Student: How does a nanobody hold a helical surface that mixes charged groups with aromatic and aliphatic patches? The target is a TIGR02444 family protein from Kordiimonas sediminis.

Target: MKDAFLDAQDRFGMDINLALLFLYLDQHNKHLTGDTIKELYSLSHHWQSVHLAPLRQRRRSAQGTADYDDLKAQELRLEKQEQKALVAACKPCDGSGRLAAEYLKSLALPQTLQAKLLKLKSQD

Starting nanobody, numbered sequentially: QVQLVESGGGLVRTGGSLRLSCAASGSISEFAAFKWYRQAPGLQREWIATILPGGDPVYASSVEGRFTGSRENEETVYLYLNNLEPEDTAVYYCEVVDYDTGESYWGQGTQVTVSS

Predicted complex (target, then binder):
């Protein structure tokens, strides 16, 4: 299951933080306005393209070297910063939604990978 | 400690334009986002734009095509309000979200009044 998230991230550009947020909201019957979704997509795209994707490429290239652990720690800090950005923009209301499904569809993931990711429950 | 000052508000006729500015003082993260909100009398505060340090601004649907955000530098952003309508009358607020700490900081607001 961790491989499915990493596969979606590495091959299709899925933002794991955003996907997990949407799964959580869907599972708890929370909904977002179109403007909130738009802002979250913009934050996700910015964080992924400007910060995380270049750092992940460096980390993968440093595997087996002395730099690997430091690059991994930098990646974790950026992921935590993104989590704060997404939470700060998230203004949920009550209601049913398909936030995760729409996000995964927008990335054109293979249907089998989408199905695997959508069956996951958020942890308490 | 971050302090924000909005300016540029005022009275303008329908169809007119204004430029709002938001200037931060103090230490902010290079990853900080500036966000614009407005609050009309008797209504809840409404998000209208997010300005990121290295990306295109994103806008609420109610203002897209009429309002333009830009970032002058790490500490100052602008919001250009064009083709203003009376419905745009509100106090406009700037927020900085510091992603290192997770804290947000707000300015005092600047009044925009659009006359018929």
């Amino acid at each position: 299951m961790k491989d499915a998230f990493l596969d979606a991230q590495d091959r299709f550009g899925m933002d794991i933080n955003l996907a997990l947020l949407f799964l959580y909201l869907d599972q708890h019957n929370k909904h977002l306005t179109g403007d909130t979704i738009k802002e979250l997509y913009s934050l996700s795209h910015h964080w992924q393209s400007v910060h995380l994707a270049p750092l992940r490429q460096r980390r993968r290239s440093a595997q087996g070297t002395a730099d690997y652990d430091d690059l991994k720690a930098q990646e974790l800090r950026l992921e935590k910063q993104e989590q704060k950005a997404l939470v700060a923009a998230c203004k949920p209301c009550d209601g049913s939604g398909r936030l995760a499904a729409e996000y995964l569809k927008s990335l054109a993931l293979p249907q089998t990978l989408q199905a695997k990711l959508l069956k996951l429950k958020s942890q308490d | 400690q971050v302090q924000l000052v909005e300016s540029g508000g005022g009275l303008v006729r329908t169809g007119g334009s204004l430029r709002l500015s938001c200037a931060a003082s103090g230490s902010i993260s290079e990853f900080a986002a500036f966000k614009w909100y407005r609050q009309a009398p008797g209504l809840q505060r409404e998000w209208i734009a997010t300005i990121l340090p290295g990306g295109d601004p994103v806008y609420a649907s109610s203002v897209e095509g009429r309002f333009t955000g830009s970032r002058e530098n790490e500490e100052t952003v602008y919001l250009y309000l064009n083709n203003l309508e009376p419905e745009d009358t509100a106090v406009y607020y700037c927020e900085v979200v510091d992603y290192d700490t997770g804290e947000s900081y707000w300015g005092q607001g600047t009044q925009v009044t659009v006359s018929s």

Tutor: It must cover the nonpolar patches while giving polar groups partners. Every structure and outcome here is a model's prediction, not a measurement.

Student: The first step is F31L+D100I. In CDR1, F31 lies against target W47, H51, L78 and Q81; in CDR3, D100 hydrogen-bonds to target Q81 and, by a backbone bond, K84. Summarise the consequence.

Tutor: Reduced predicted binding. L31 keeps only target H51, and I100 merely grazes Q81. Lost coverage and lost hydrogen bonds may both matter.

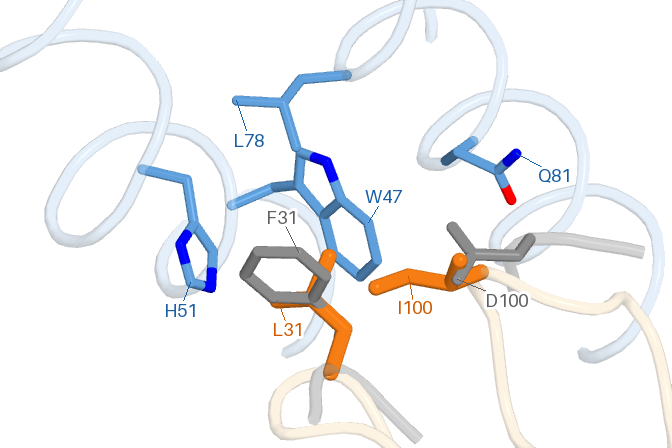
F31L+D100I by target W47, H51, L78 and Q81, with old side chains gray, new ones orange and target residues blue. Throughout, dashed lines are the polar contacts of just the one model drawn; the discussion ignores those that don't recur across predictions.

Student: In CDR2, G55 brushes target H46, and V58 rests on target K38, E39 and S42. Might G55S+V58Y bind more poorly?

Tutor: Yes, much poorer binding is expected, with no reliable placement. Tyrosine may crowd the helix, though losing glycine's flexibility could also hurt.

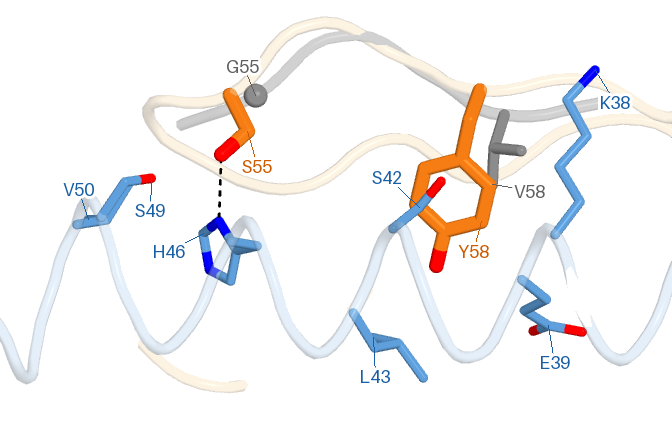
G55S+V58Y near target K38, E39, S42 and H46.

Student: CDR2's L52 leans on target L43 and H46. Tag L52A: better, worse or tie.

Tutor: Far worse, by prediction. No dependable complex emerges; alanine is probably too short to cover that patch.

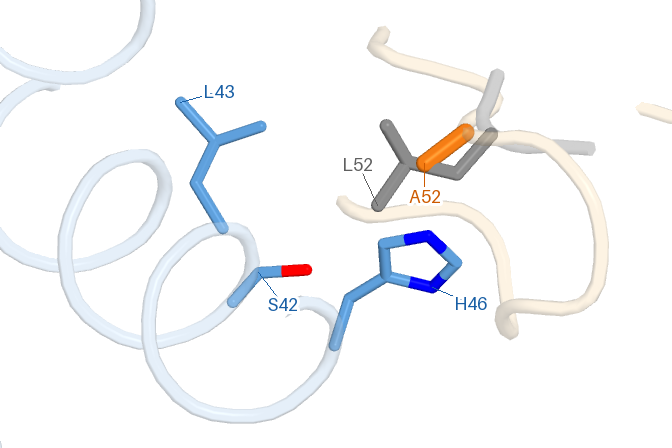
L52A beside target S42, L43 and H46.

Student: G55 skims target H46, and CDR3's Y99 sits against target W47 and A85. Suppose G55W+Y99D were introduced?

Tutor: Binding would probably weaken greatly, and the pose is uncertain. Either tryptophan's bulk or a charge against nonpolar surface could be responsible.

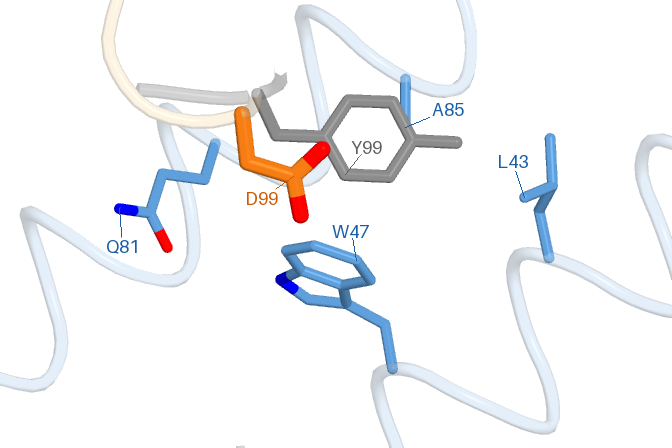
Y99D, overlaid on the parent's pose, near target W47 and A85.

Student: F31L+L52F+Y99L changes the residues covering target H51, L43 and W47, among others. What is the consequence?

Tutor: Sharply reduced predicted binding, without a trustworthy pose. Three packing residues change together, so none can be singled out.

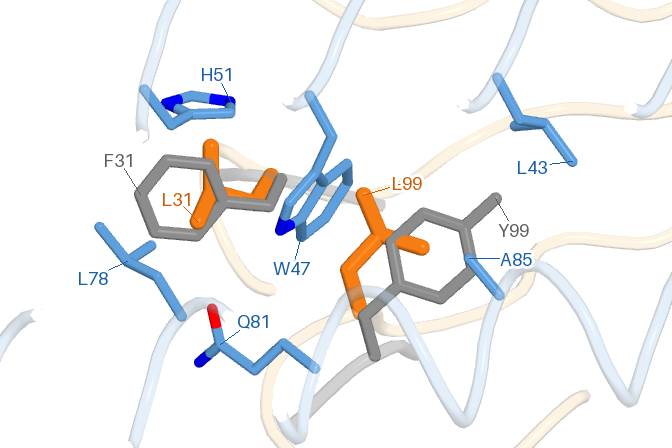
F31L and Y99L, overlaid on the parent's pose, near target W47, H51 and A85.

Student: Y99F removes the hydroxyl from the ring touching target W47 and A85. Might it bind more poorly?

Tutor: No; binding should be similar. F99 keeps both contacts, though binder V58 leaves target E39. The hydroxyl seems dispensable, and the parent sequence stays.

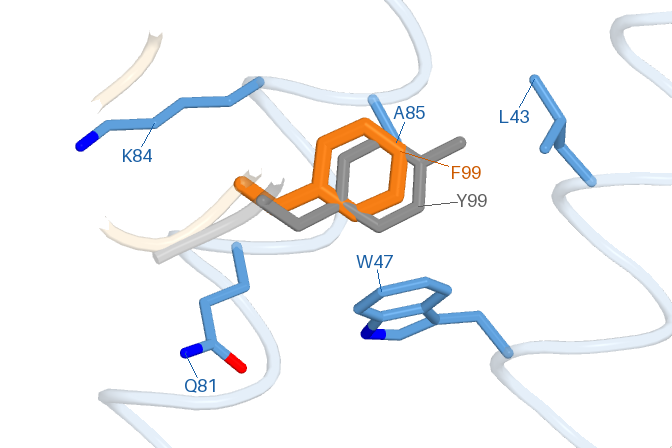
Y99F beside target W47 and A85.

Student: F31 covers the patch around target H51, CDR2's D56 grazes target S42, and V58 meets target K38, E39 and S42. How would you tag F31Q+D56L+V58Q?

Tutor: Far worse in the model, with no convincing placement. Making two packing residues polar may be costly, but the swaps aren't separated.

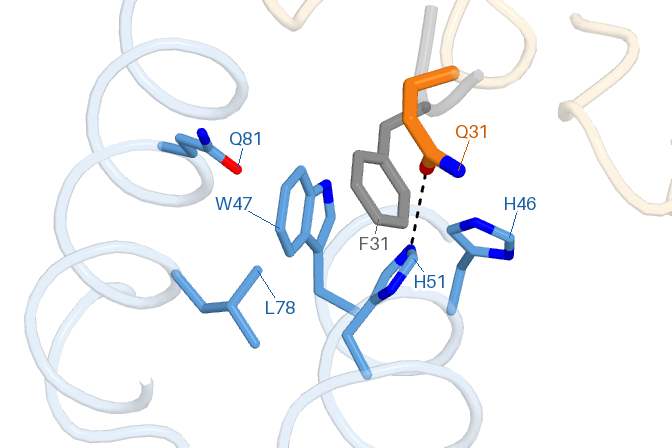
F31Q near target W47, H51, L78 and Q81.

Student: Suppose Y99R replaced the ring against target W47 and A85?

Tutor: Binding would probably weaken greatly, and no pose is credible. This largely nonpolar spot seems to reject charge.

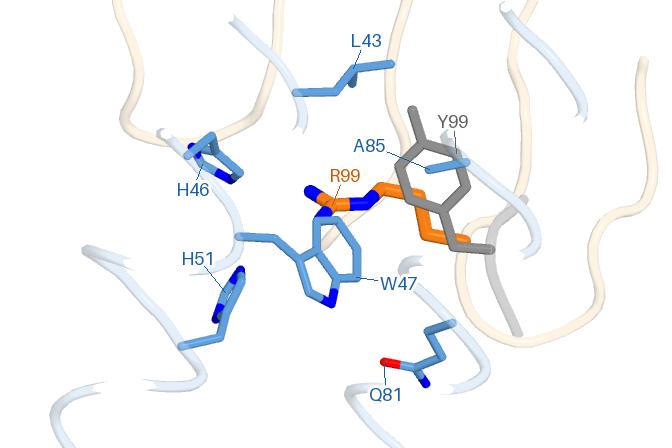
Y99R, overlaid on the parent's pose, near target W47, Q81 and A85.

Student: CDR2's P53 presses against target H46. Summarise the effect of P53A.

Tutor: Enhanced predicted binding, so this becomes the parent sequence. A53 makes a backbone hydrogen bond to target H46. Binder V97 gains target A88 and Y99 gains Q81, while L52 loses L43. Removing proline frees a backbone NH and may let the loop settle.

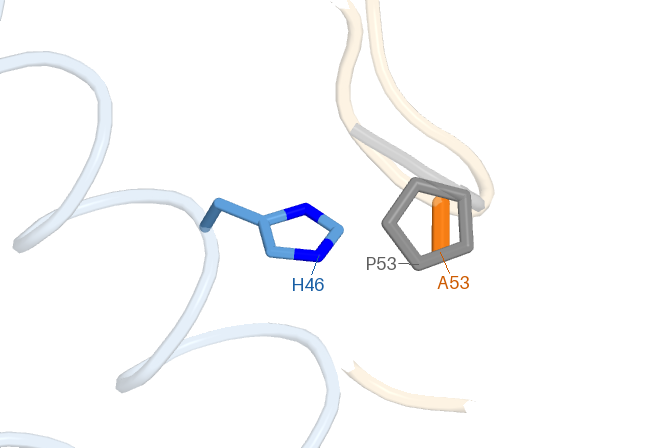
P53A beside target H46.

Student: L52 now rests only on target H46. Might L52F bind more poorly?

Tutor: Yes, much poorer binding is expected. F52 reaches target S42, L43 and H46, but binder A53 loses its hydrogen bond, T50 its packing with target E39, and V97 its contact with A88. In this setting, the ring may displace its neighbours.

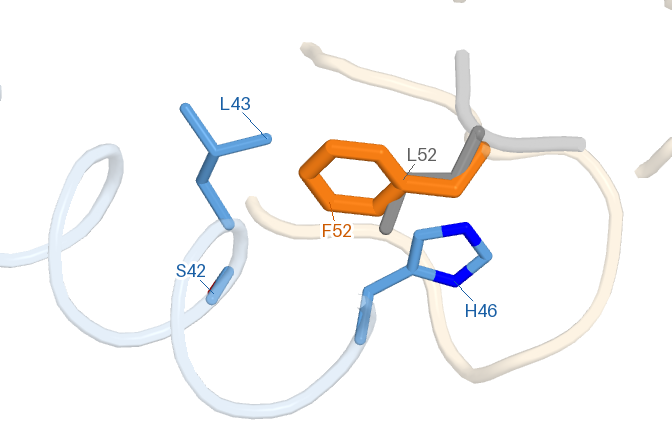
L52F against target S42, L43 and H46.

Student: CDR2's Y59 makes a backbone hydrogen bond to target K38. Is Y59Q better, worse or a tie?

Tutor: Worse, as modelled. That bond survives and binder L52 regains target L43, but CDR3 loses contacts with target Q81, K84 and A88. Tyrosine may support the binder's orientation indirectly.

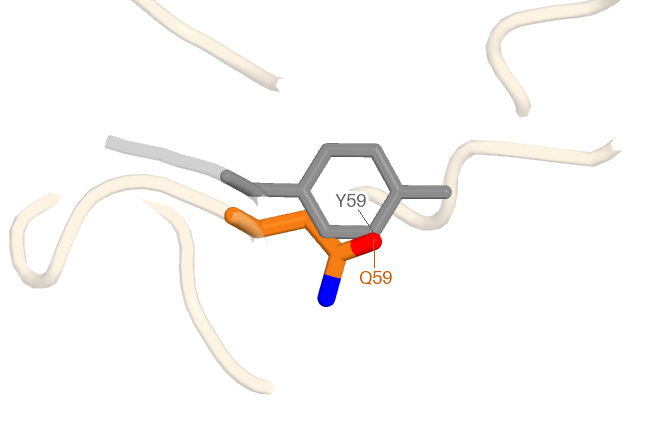
Y59Q, with no target residue near enough to draw.

Student: Suppose V58L lengthened the side chain against target K38, E39 and S42?

Tutor: Binding would probably weaken greatly, with no reliable pose. This swap stands alone, suggesting that even one extra carbon fits badly.

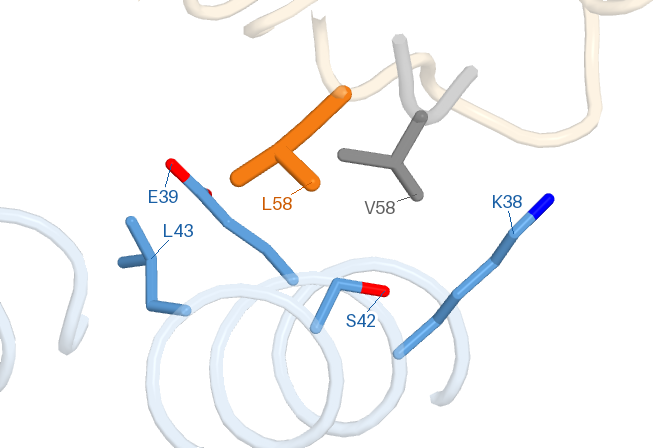
V58L near target K38, E39 and S42.

Student: L52 touches target H46, and Y99 touches target W47, Q81 and A85. What follows from L52F+Y99L?

Tutor: Enhanced predicted binding; both swaps join the parent sequence. F52 spans target S42, L43 and H46, and L99 keeps tyrosine's partners, although the backbone bonds from binder A53 and D100 go. Since L52F alone fares badly, the smaller L99 may let the binder shift to accommodate the ring. The same pair fares badly alongside L31 and P53, so context matters.

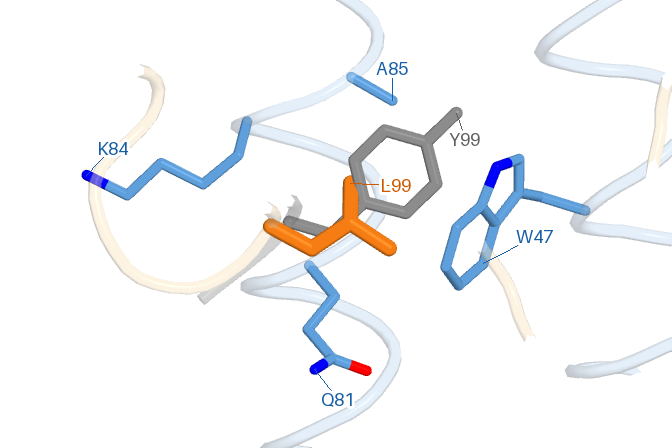
Y99L beside target W47, Q81 and A85.

Student: A53 now only brushes target H46. Might A53S bind more poorly?

Tutor: No; binding should be similar. Serine skims target H46 and H51, and its hydroxyl apparently adds little. A53 stays.

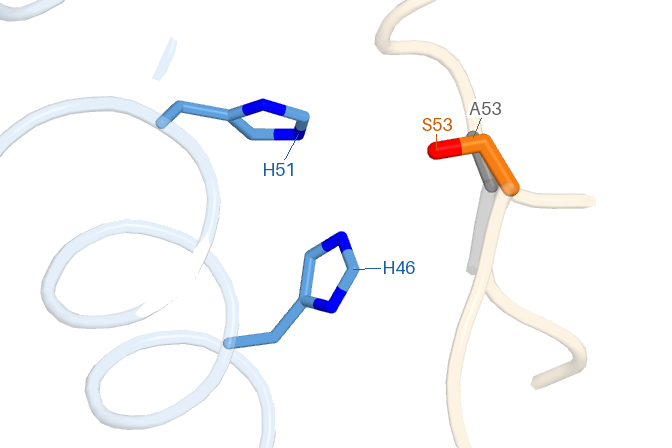
A53S near target H46 and H51.

Student: F31 covers target W47, H51 and L78, while CDR1's S29 and CDR2's D56 have no steady partners. Tag S29D+F31H+D56H.

Tutor: Better, by prediction, and all three enter the parent sequence. H31 preserves the ring contacts, both it and D29 hydrogen-bond to target Q81, and H56 remains unengaged. Pairing that glutamine's amide plausibly helps, though no swap is isolated.

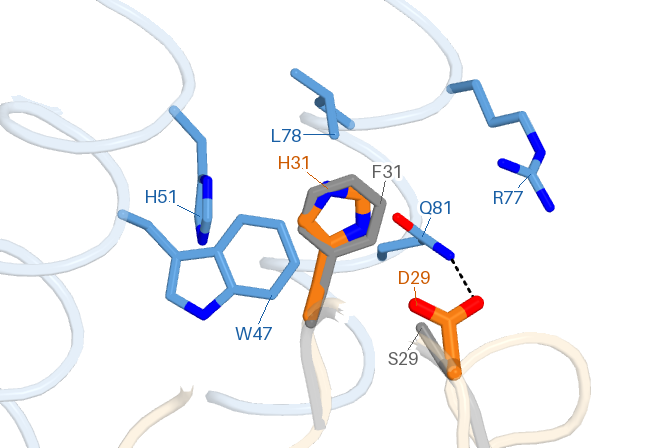
S29D and F31H near target W47, H51, L78 and Q81.

Student: Suppose L99R replaced the leucine against target W47, Q81 and A85?

Tutor: Binding would probably weaken greatly, and the placement is again uncertain. Partly burying a charge here seems costly in this background too.

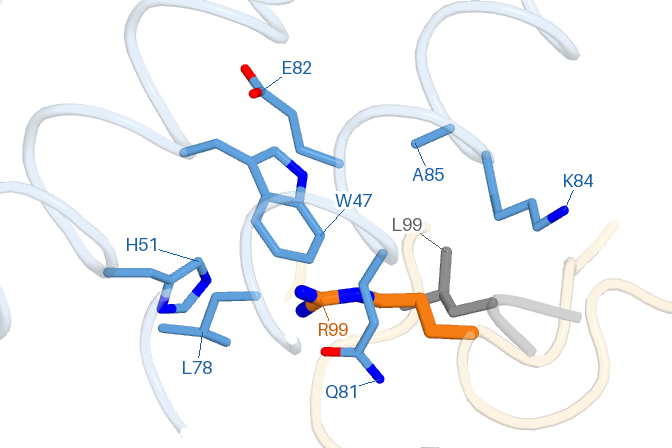
L99R, overlaid on the parent's pose, near target W47, Q81 and A85.

Student: H31 covers target W47, H51 and L78 and bonds to Q81; V58 touches target K38 and S42. Summarise H31Y+V58Y.

Tutor: Sharply reduced predicted binding. Y31 keeps the packing but loses the bond, and Y58 holds only target S42. Binder W47 and T50 lose hydrogen bonds to target E39, and binder S61 loses one to target D35, which binder E64's fellow acid E46 now approaches unfavourably. Bulk at 58 may pry this end loose, though Y31 could contribute.

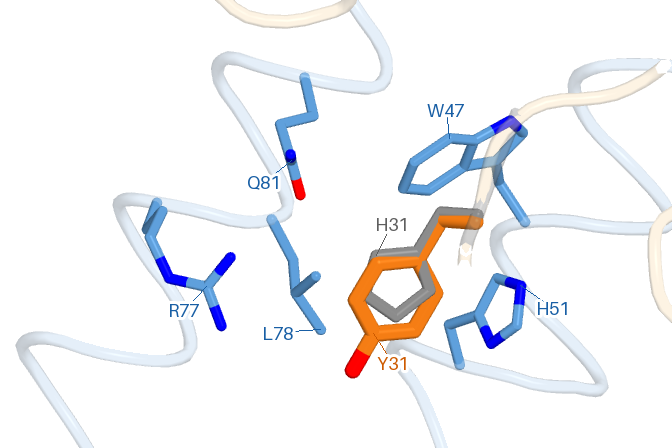
H31Y near target W47, H51, L78 and Q81.

Student: Which design comes out best?

Tutor: The one carrying S29D+F31H+L52F+P53A+D56H+Y99L, predicted to bind far better than the start, with a confidently modelled interface.

Final sequence: QVQLVESGGGLVRTGGSLRLSCAASGSIDEHAAFKWYRQAPGLQREWIATIFAGGHPVYASSVEGRFTGSRENEETVYLYLNNLEPEDTAVYYCEVVDLDTGESYWGQGTQVTVSS

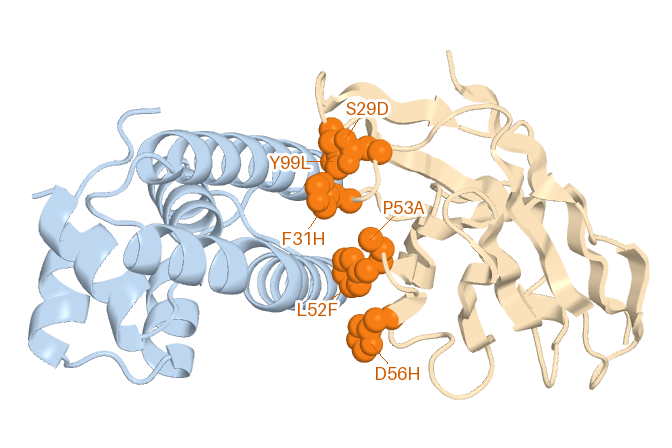
The final complex, with the target pale blue, the binder pale orange and changed side chains as orange spheres.

Student: What does this target want from a binder?

Tutor: The predictions favor nonpolar coverage bordered by polar partners. Binder 31 suits a ring over target W47, H51 and L78, with H31 and D29 pairing with target Q81. Position 99 needs an uncharged, hydrophobic side chain. Position 52 needs hydrophobic bulk against target L43 and H46, with phenylalanine favored only alongside L99. Alanine or serine suits 53, valine 58 and tyrosine 59.

At the polar end, the best model pairs binder K35, W47 and T50 with target E39, binder S61 with target D35, and binder E64 with target K38, though these positions are never varied. The predictions argue against charge at 99, anything larger than valine at 58, shrinking 52, and judging a swap apart from its surroundings.